# Side-chain changes at an antibody interface with a PrtN family protein

A phenylalanine in the target's N-terminal helix sits between the two variable domains of an antibody Fv, touching loops from each. The target is a pyocin activator PrtN family protein from Acinetobacter ursingii, and the sequence used may be one domain of it. All structures and binding effects described here are computed, and none is measured.

Target: MNRNEFFQKILIEQFGSPTPLLDEVAKVYYPRLSRPKLLEKARLGKFPFKCFRLGEGQKSPYIVDIFSFAKFLSEKFSDGNSLNTGI

Starting Fv: VH: EVHLVESGGGLVQPGRSLRLSCAASGFTSSASSMHWVRQAPGKGLEWVSDIFTSDGSTGYADSVKGRFTVSRDNAKNSLYLQMNSLRGEDTAIYYCAKYTYPLLPHGLIINVVWGQGTTVTVSS VL: DIQMTQSPILLSASVGDRVTITCRASQSVGNWLNWYQQRTNGSPRLLIYAASNLYSGVPSRFSGSGSGTDFTLTINSLQPDDEADYYCQQNRGVSRYTFGAGTRLEIK

Structure prediction before any mutation:
Amino acid sequence: MNRNEFFQKILIEQFGSPTPLLDEVAKVYYPRLSRPKLLEKARLGKFPFKCFRLGEGQKSPYIVDIFSFAKFLSEKFSDGNSLNTGI
Amino acid sequence: EVHLVESGGGLVQPGRSLRLSCAASGFTSSASSMHWVRQAPGKGLEWVSDIFTSDGSTGYADSVKGRFTVSRDNAKNSLYLQMNSLRGEDTAIYYCAKYTYPLLPHGLIINVVWGQGTTVTVSS
Amino acid sequence: DIQMTQSPILLSASVGDRVTITCRASQSVGNWLNWYQQRTNGSPRLLIYAASNLYSGVPSRFSGSGSGTDFTLTINSLQPDDEADYYCQQNRGVSRYTFGAGTRLEIK
């Protein structure tokens, strides 16, 4: 099992889905980010992972692509970088 | 809190088999892997085998590959090590260890809990 | 496999001393390195994870440093209860978590 697969398993176990709601991910990893700022960051594509609205209507919740998040984490931690960095 | 208790050690003759058990109690919400680590008398720690709870994938040290099989019973929250074709060099204390991998906003934590060990002696 | 070379094999020091134990990996493990303490007749105990993070309940006189291939465990102000064997372990990837050969710390 490689580093990408390792973080995929961790994240999927943590959130119960490969495409969790952004709100659920943010409760863990961006606890100080207000909801207006959370939605702004998602709209501007400024998260380190891909997120997008599910299908129908502009009021659909954002979902997170766990595989893109796992790729980011794998790169972040694979070169001996500090584990104490903001996600 | 996680608590681990190993059992099944004993004195066996070379070429025989033995099955070790590790009973885990307590709950973890994060991804985990369970490991067997052994320590020969007067020697250091040697990794033997592991199994991931999520998909059951396994790994083995070269010294035991083909002879030892790790398995898990999720219903009993138990880890097993089937040891076949035992040799004198397999004489050791066998520890069960559970690694958990909490991922937090400020980093990855790697937790490990160890059992007390069970002694295997392989002697004529 | 990633080989872990630990030194010294034996270390003798007095209460109050500062000591260092080193660990070198045969290839880079990033910061995926743990340190363990094992007292006589005891199970291993996690001290440091991810090279430098102090595990909960471990006294602050223990610290770790390094990344890549070279790592150090430091014990400040040795206490009598610190007499033990110490092991480094790489946990890069998800399998084959190899250990150093250990360092015996003796208190004079």

Numbering is sequential along each chain and follows no antibody scheme. Binder residues carry a VH or VL prefix; those without one, such as this phenylalanine, F6, belong to the target. Each mutant is compared with the parent, the best design up to that point.

## The aromatic contacts around F6

VH Y101F removes the hydroxyl from a CDR-H3 tyrosine that rests against F6 and I10. Predicted affinity decreases, and the starting design remains the parent. The mutant cannot be placed reliably on the target. The hydroxyl appears to matter, although the tyrosine's contacts do not show why.

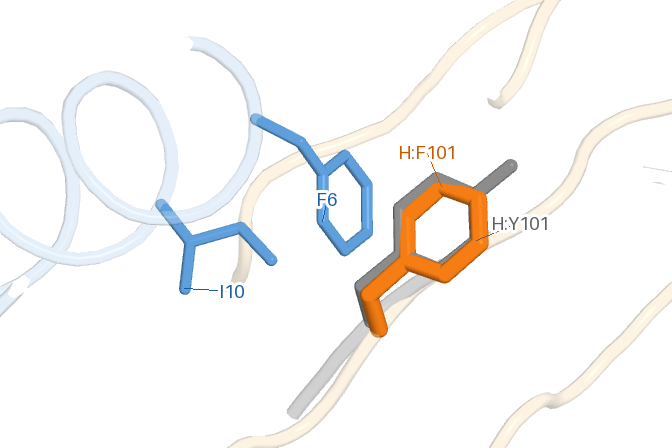
VH Y101F is shown beside F6 and I10, with the old side chain gray, the new one orange and target residues blue. Dashes in these pictures mark polar contacts in a single prediction; the text goes by what most predictions agree on, which may be fewer bonds.

The next mutant combines VH P105R, VL W32Q and VL R92E. In the parent, the proline touches Y29, the tryptophan lies against R3, F6 and F7 and hydrogen-bonds to the F77 backbone, and the arginine sits near the like charge of R3. Predicted affinity decreases sharply, so none is kept. No dependable binding mode emerges. Losing nonpolar contact may outweigh any relief of charge repulsion, but the changes cannot be separated.

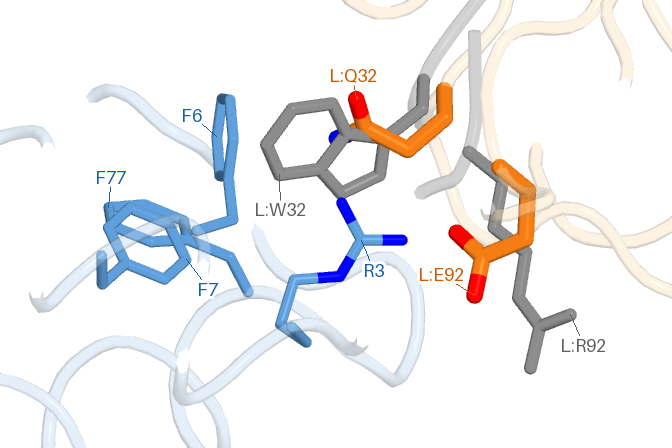
VL W32Q and VL R92E are overlaid on the parent's pose near R3, F6, F7 and F77.

## CDR-H2 and the N-terminal helix

VH S54Y puts a large ring in place of a CDR-H2 serine that only grazes K9. The result is a large decrease in predicted affinity, and the serine stays. The mutant's position on the target is uncertain. The ring may fit poorly in this particular parent, though the contacts give no explanation.

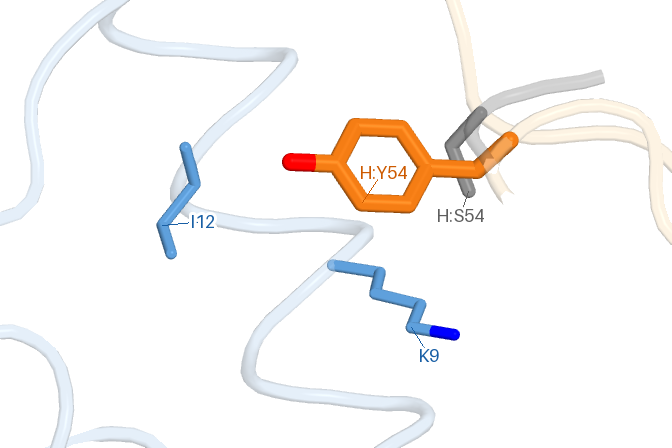
VH S54Y appears with K9 and I12.

VH S29I, VH D55S and VL V94G replace, respectively, a serine that brushes E13, an aspartate salt-bridged to K9 and a valine in contact with M1 and F6. Predicted affinity decreases steeply, and the parent stands. The complex is not reliably modelled. Serine cannot form the salt bridge and glycine has no side chain to bury, so either loss could contribute.

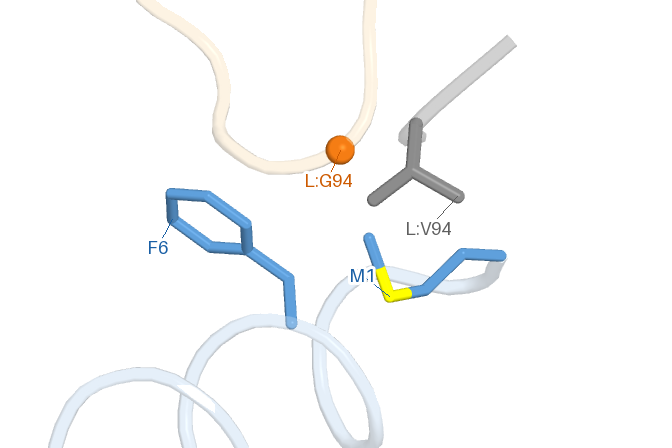
VL V94G is drawn next to M1 and F6.

Another mutant joins VH F52W and VH L104W to VL W32Q. The phenylalanine touches M1, the leucine skims Y29 and I87, and the VL tryptophan covers R3, F6 and F7. A large decrease in predicted affinity follows, and the set is dropped. Again there is no trustworthy pose. VL W32Q is now common to two much poorer mutants, which makes it a suspect without isolating it.

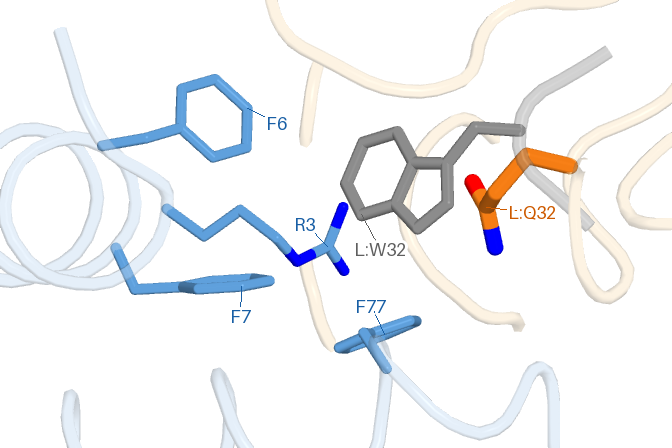
VL W32Q is shown among R3, F6, F7 and F77.

VH F52W alone enlarges the CDR-H2 ring that touches M1. Predicted affinity increases greatly, and this mutant becomes the parent. The tryptophan lies against F6 and K9 instead. Elsewhere, VH S57 gains a hydrogen bond to K9, the VH P105 backbone gains one to T85, and VH L108 reaches F77. The broader indole probably covers the helix better, pairing with both a phenyl ring and the aliphatic part of a lysine. The preceding decrease therefore likely involves VH L104W, VL W32Q or both.

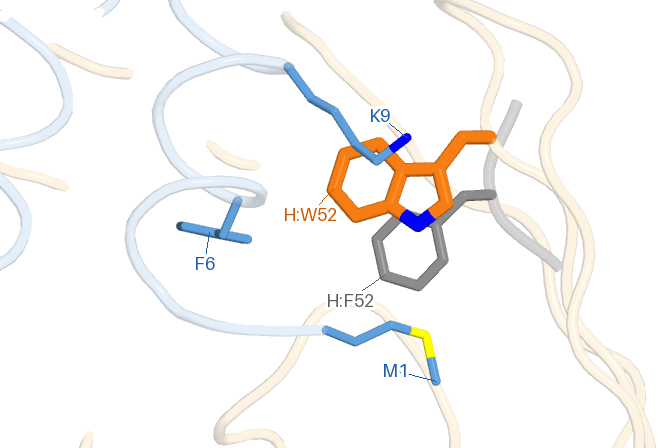
VH F52W appears beside M1, F6 and K9.

## CDR-L3 and the ends of the N-terminal helix

VH S54Y is next combined with VL N91I and VL R92Y. The serine lightly touches K9 and E13, the asparagine has no consistent target partner, and the arginine only just reaches R3. Predicted affinity increases, and all three changes enter the parent.

VH Y54 rests on E13, and the VL I91 backbone hydrogen-bonds to R3. VL Y92 lies against M1 and R3 and hydrogen-bonds to the N2 backbone, while VH L108 loses contact with F6. Exchanging a positive charge near R3 for a ring plausibly helps, but no single change can be credited. Because VH S54Y is harmful alone in the starting design, its effect seems to depend on the surrounding sequence.

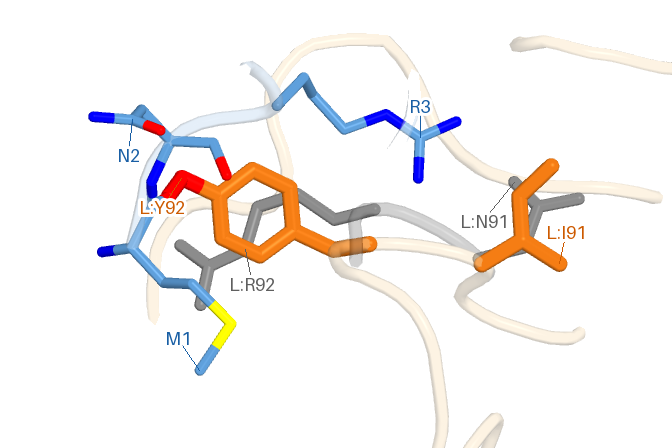
VL R92Y and VL N91I are shown with M1, N2 and R3.

## VH contacts near Y29 and E13

VH L104Y changes a CDR-H3 leucine in glancing contact with Y29 and T85. Predicted affinity is essentially unchanged, and the leucine is retained. The tyrosine stays peripheral, near Y29 and I87. The loop gains contacts with T85 and I87 but loses others, including those with Q14 and F77, and these shifts may cancel.

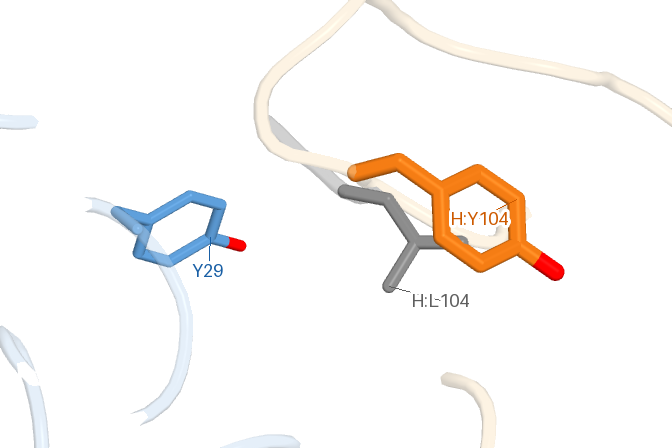
VH L104Y is drawn beside Y29.

VH T53S removes a methyl group from a threonine that grazes E13. Predicted affinity holds steady, so the change is not adopted. The serine hydrogen-bonds to E13 and VH Y54 reaches I12, but VL Y92 loses M1 and N2. A hydrogen bond at the rim competes with water and may add little.

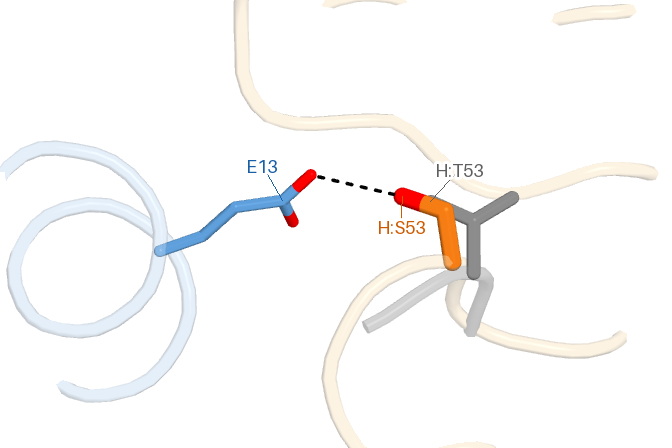
VH T53S appears next to E13.

VH L103Y alters a leucine nestled among I10, L11, Y29 and L73, with its backbone hydrogen-bonded to Q14 and Y29. Predicted affinity decreases sharply, and the parent is kept. No reliable placement is found. This hydrophobic pocket probably lacks room for a longer, rigid side chain with a polar tip.

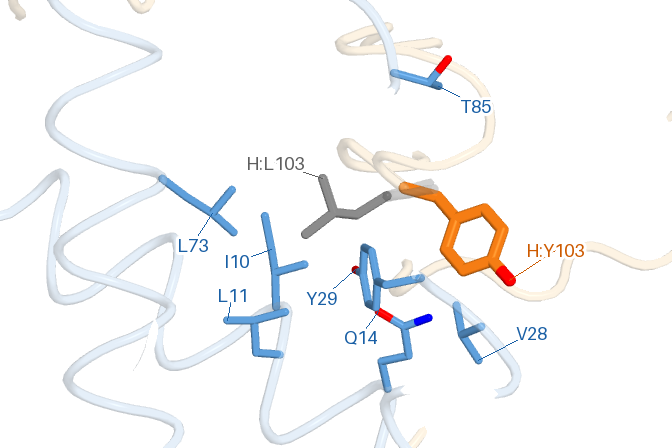
VH L103Y is shown with I10, L11, Q14, Y29 and L73.

VH P105I replaces a proline that sits against V28 and Y29 and bonds to T85 through its backbone. There is no appreciable shift in predicted affinity, and proline stays. The isoleucine touches Y29 and P31 and forms a main-chain hydrogen bond with I87, suggesting that either nonpolar residue can serve here.

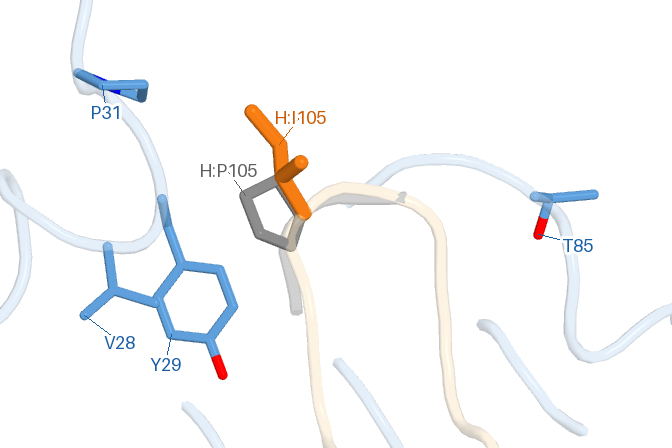
VH P105I is drawn among V28, Y29, P31 and T85.

## CDR-L3 at the N terminus, with accompanying VH sites

VL Y92D puts an acid in place of the tyrosine that contacts M1, R3 and the N2 backbone. Predicted affinity decreases, leaving tyrosine in the parent. The aspartate forms a salt bridge with R3, but the ring's contacts disappear, VL I91 loses its bond to R3, and VL V94 leaves E5 and F6. Despite some new packing elsewhere, a complementary charge seems worth less here than the tyrosine's broader fit.

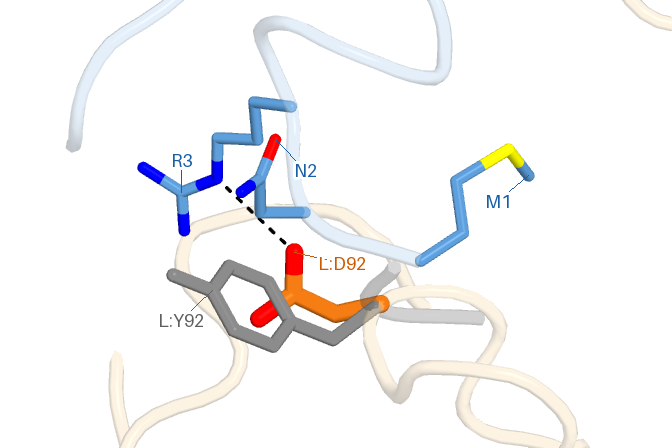
VL Y92D appears with M1, N2 and R3.

VH P102L, VH L104Y and VL V94P come together next. The proline makes no lasting target contact, the leucine brushes Y29 and T85, and the valine lies against E5, F6 and K9. The decrease in predicted affinity is large, and none is carried forward. VH L102 also lacks a steady partner, VH Y104 remains marginal, and VL P94 trades the helix contacts for M1. VH L108 exchanges F7 for F6, and VL Y49 loses L83. Since VH L104Y is neutral alone, removing one proline or adding the other is the likelier cause, perhaps through altered loop shape.

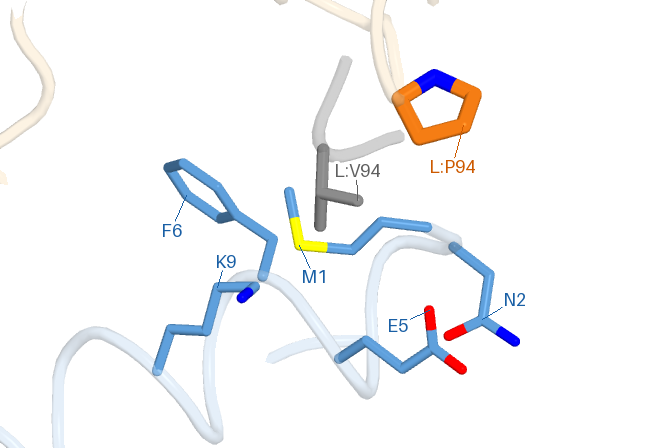
VL V94P is shown near M1, E5, F6 and K9.

VL V94P is then combined with VH A31S and VL S95D. The valine meets E5, F6 and K9, the CDR-H1 alanine touches I10 and E13, and the serine has no stable contact. Predicted affinity decreases, and the parent is unchanged. VH S31 hydrogen-bonds to E13 and the I10 backbone, VL D95 grazes M1, and VL P94 again contacts M1, now with a main-chain hydrogen bond. Both VL V94P mutants give up the valine's helix contacts, a plausible cost that neither isolates.

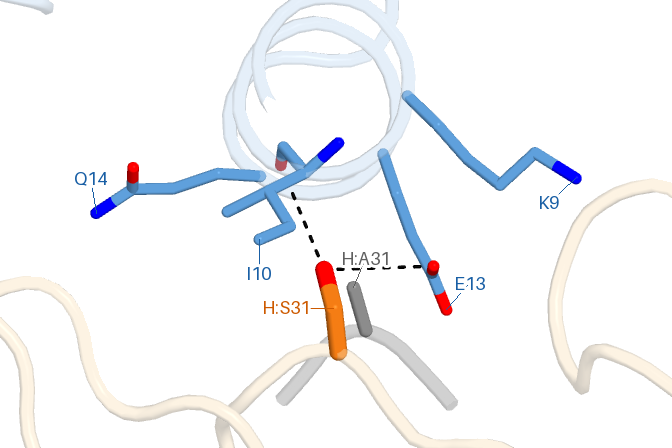
VH A31S is drawn with K9, I10, E13 and Q14.

## The C-terminal loop and the central helix face

VL S52Y enlarges a CDR-L2 serine in faint contact with N81. Predicted affinity stays about level, and the serine is kept. The tyrosine hydrogen-bonds to the backbone of G80 and N81, but bonds to this possibly mobile loop may do little more than replace water.

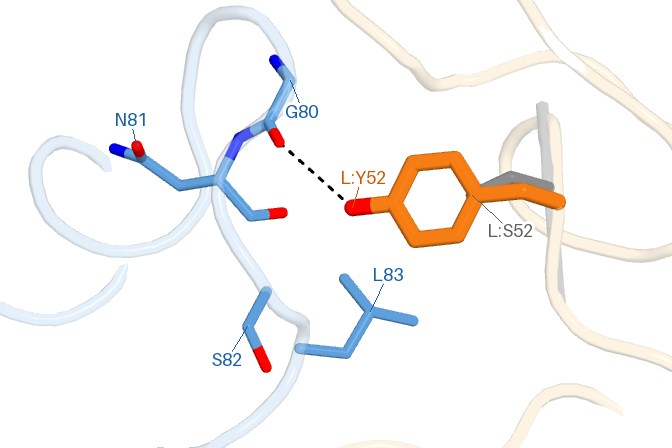
VL S52Y appears beside G80, N81, S82 and L83.

VH W52R, VH Y101K and VH G107H replace the tryptophan on F6 and K9, the tyrosine on F6 and I10, and a glycine that skims L83, N84 and T85. Predicted affinity decreases greatly, and the mutant is set aside. Its binding mode is unresolved. Swapping rings for positive charges near K9 probably costs packing and adds repulsion, and the histidine may also crowd the loop.

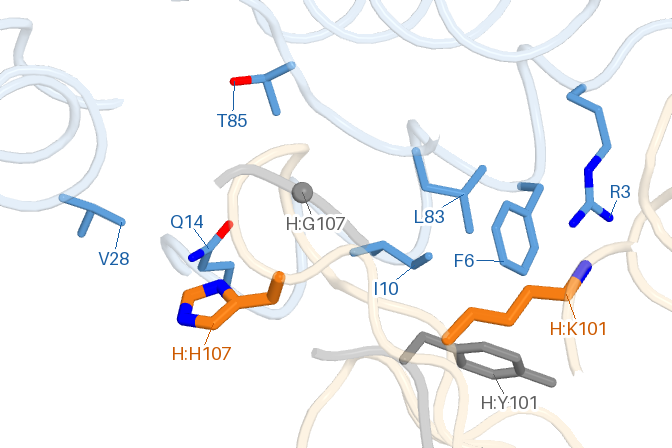
VH Y101K and VH G107H are overlaid on the parent's pose near F6, I10, L83 and T85.

VH Y54K, VH Y101H and VL N53S change residues that rest, respectively, on E13, on F6 and I10, and on L83. Predicted affinity shows a large decrease, so the parent remains. No credible pose is available to show whether the lysine pairs with E13. The result fits a preference for VH Y101, although the other changes may share responsibility.

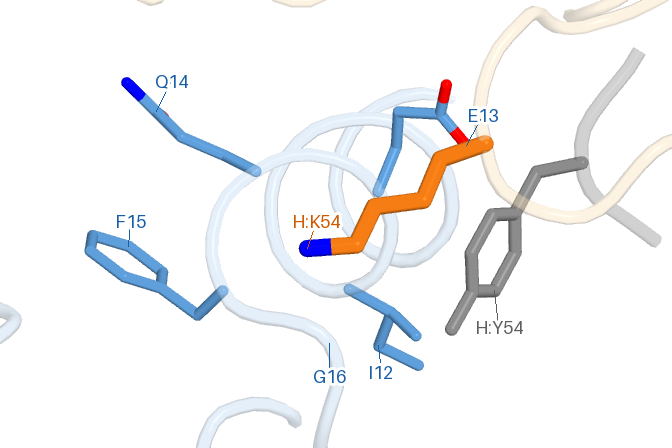
VH Y54K is shown with I12, E13 and Q14.

## The whole interface

The best design carries VH F52W, VH S54Y, VL N91I and VL R92Y. Its predicted affinity is far higher than that of the starting Fv, and its interface is modelled with moderate confidence.

Final Fv: VH: EVHLVESGGGLVQPGRSLRLSCAASGFTSSASSMHWVRQAPGKGLEWVSDIWTYDGSTGYADSVKGRFTVSRDNAKNSLYLQMNSLRGEDTAIYYCAKYTYPLLPHGLIINVVWGQGTTVTVSS VL: DIQMTQSPILLSASVGDRVTITCRASQSVGNWLNWYQQRTNGSPRLLIYAASNLYSGVPSRFSGSGSGTDFTLTINSLQPDDEADYYCQQIYGVSRYTFGAGTRLEIK

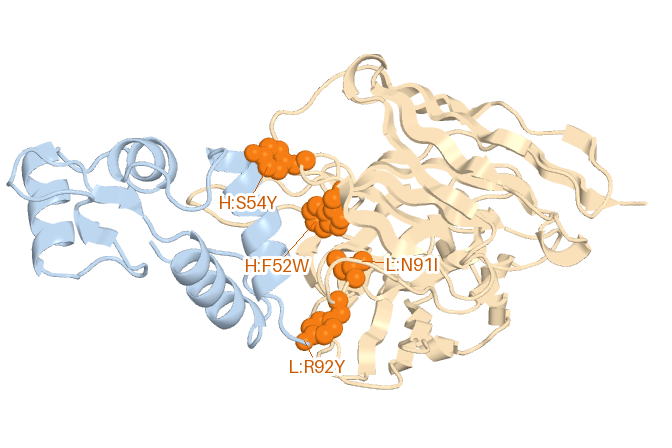
The final complex is shown with the target pale blue, the binder pale orange and side chains that differ from the start as orange spheres.

The predictions favor aromatic and aliphatic cover for the target's N-terminal helix. Tryptophan at VH 52, against F6 and K9, is the only gain traced to a single change. Tyrosine is preferred over phenylalanine at VH 101, and over aspartate at VL 92, even though the acid pairs with R3. The pocket formed by I10, L11, Y29 and L73 favors leucine over tyrosine at VH 103. VL W32 and VH L108 cover F7, F77 and L83, VL V94 meets the helix, and VH D55 offers an acid to K9, although support for these residues comes only from modelled contacts or combined changes.

The rim is more tolerant: the single changes at VH 53, VH 104, VH 105 and VL 52 leave predicted affinity about the same despite new hydrogen bonds. The predictions argue against crowding the VH L103 pocket, replacing the central rings with polar or charged side chains, and assuming that VH Y54 suits every background. More tentatively, they also disfavor removing the proline at VH 102 or introducing one at VL 94.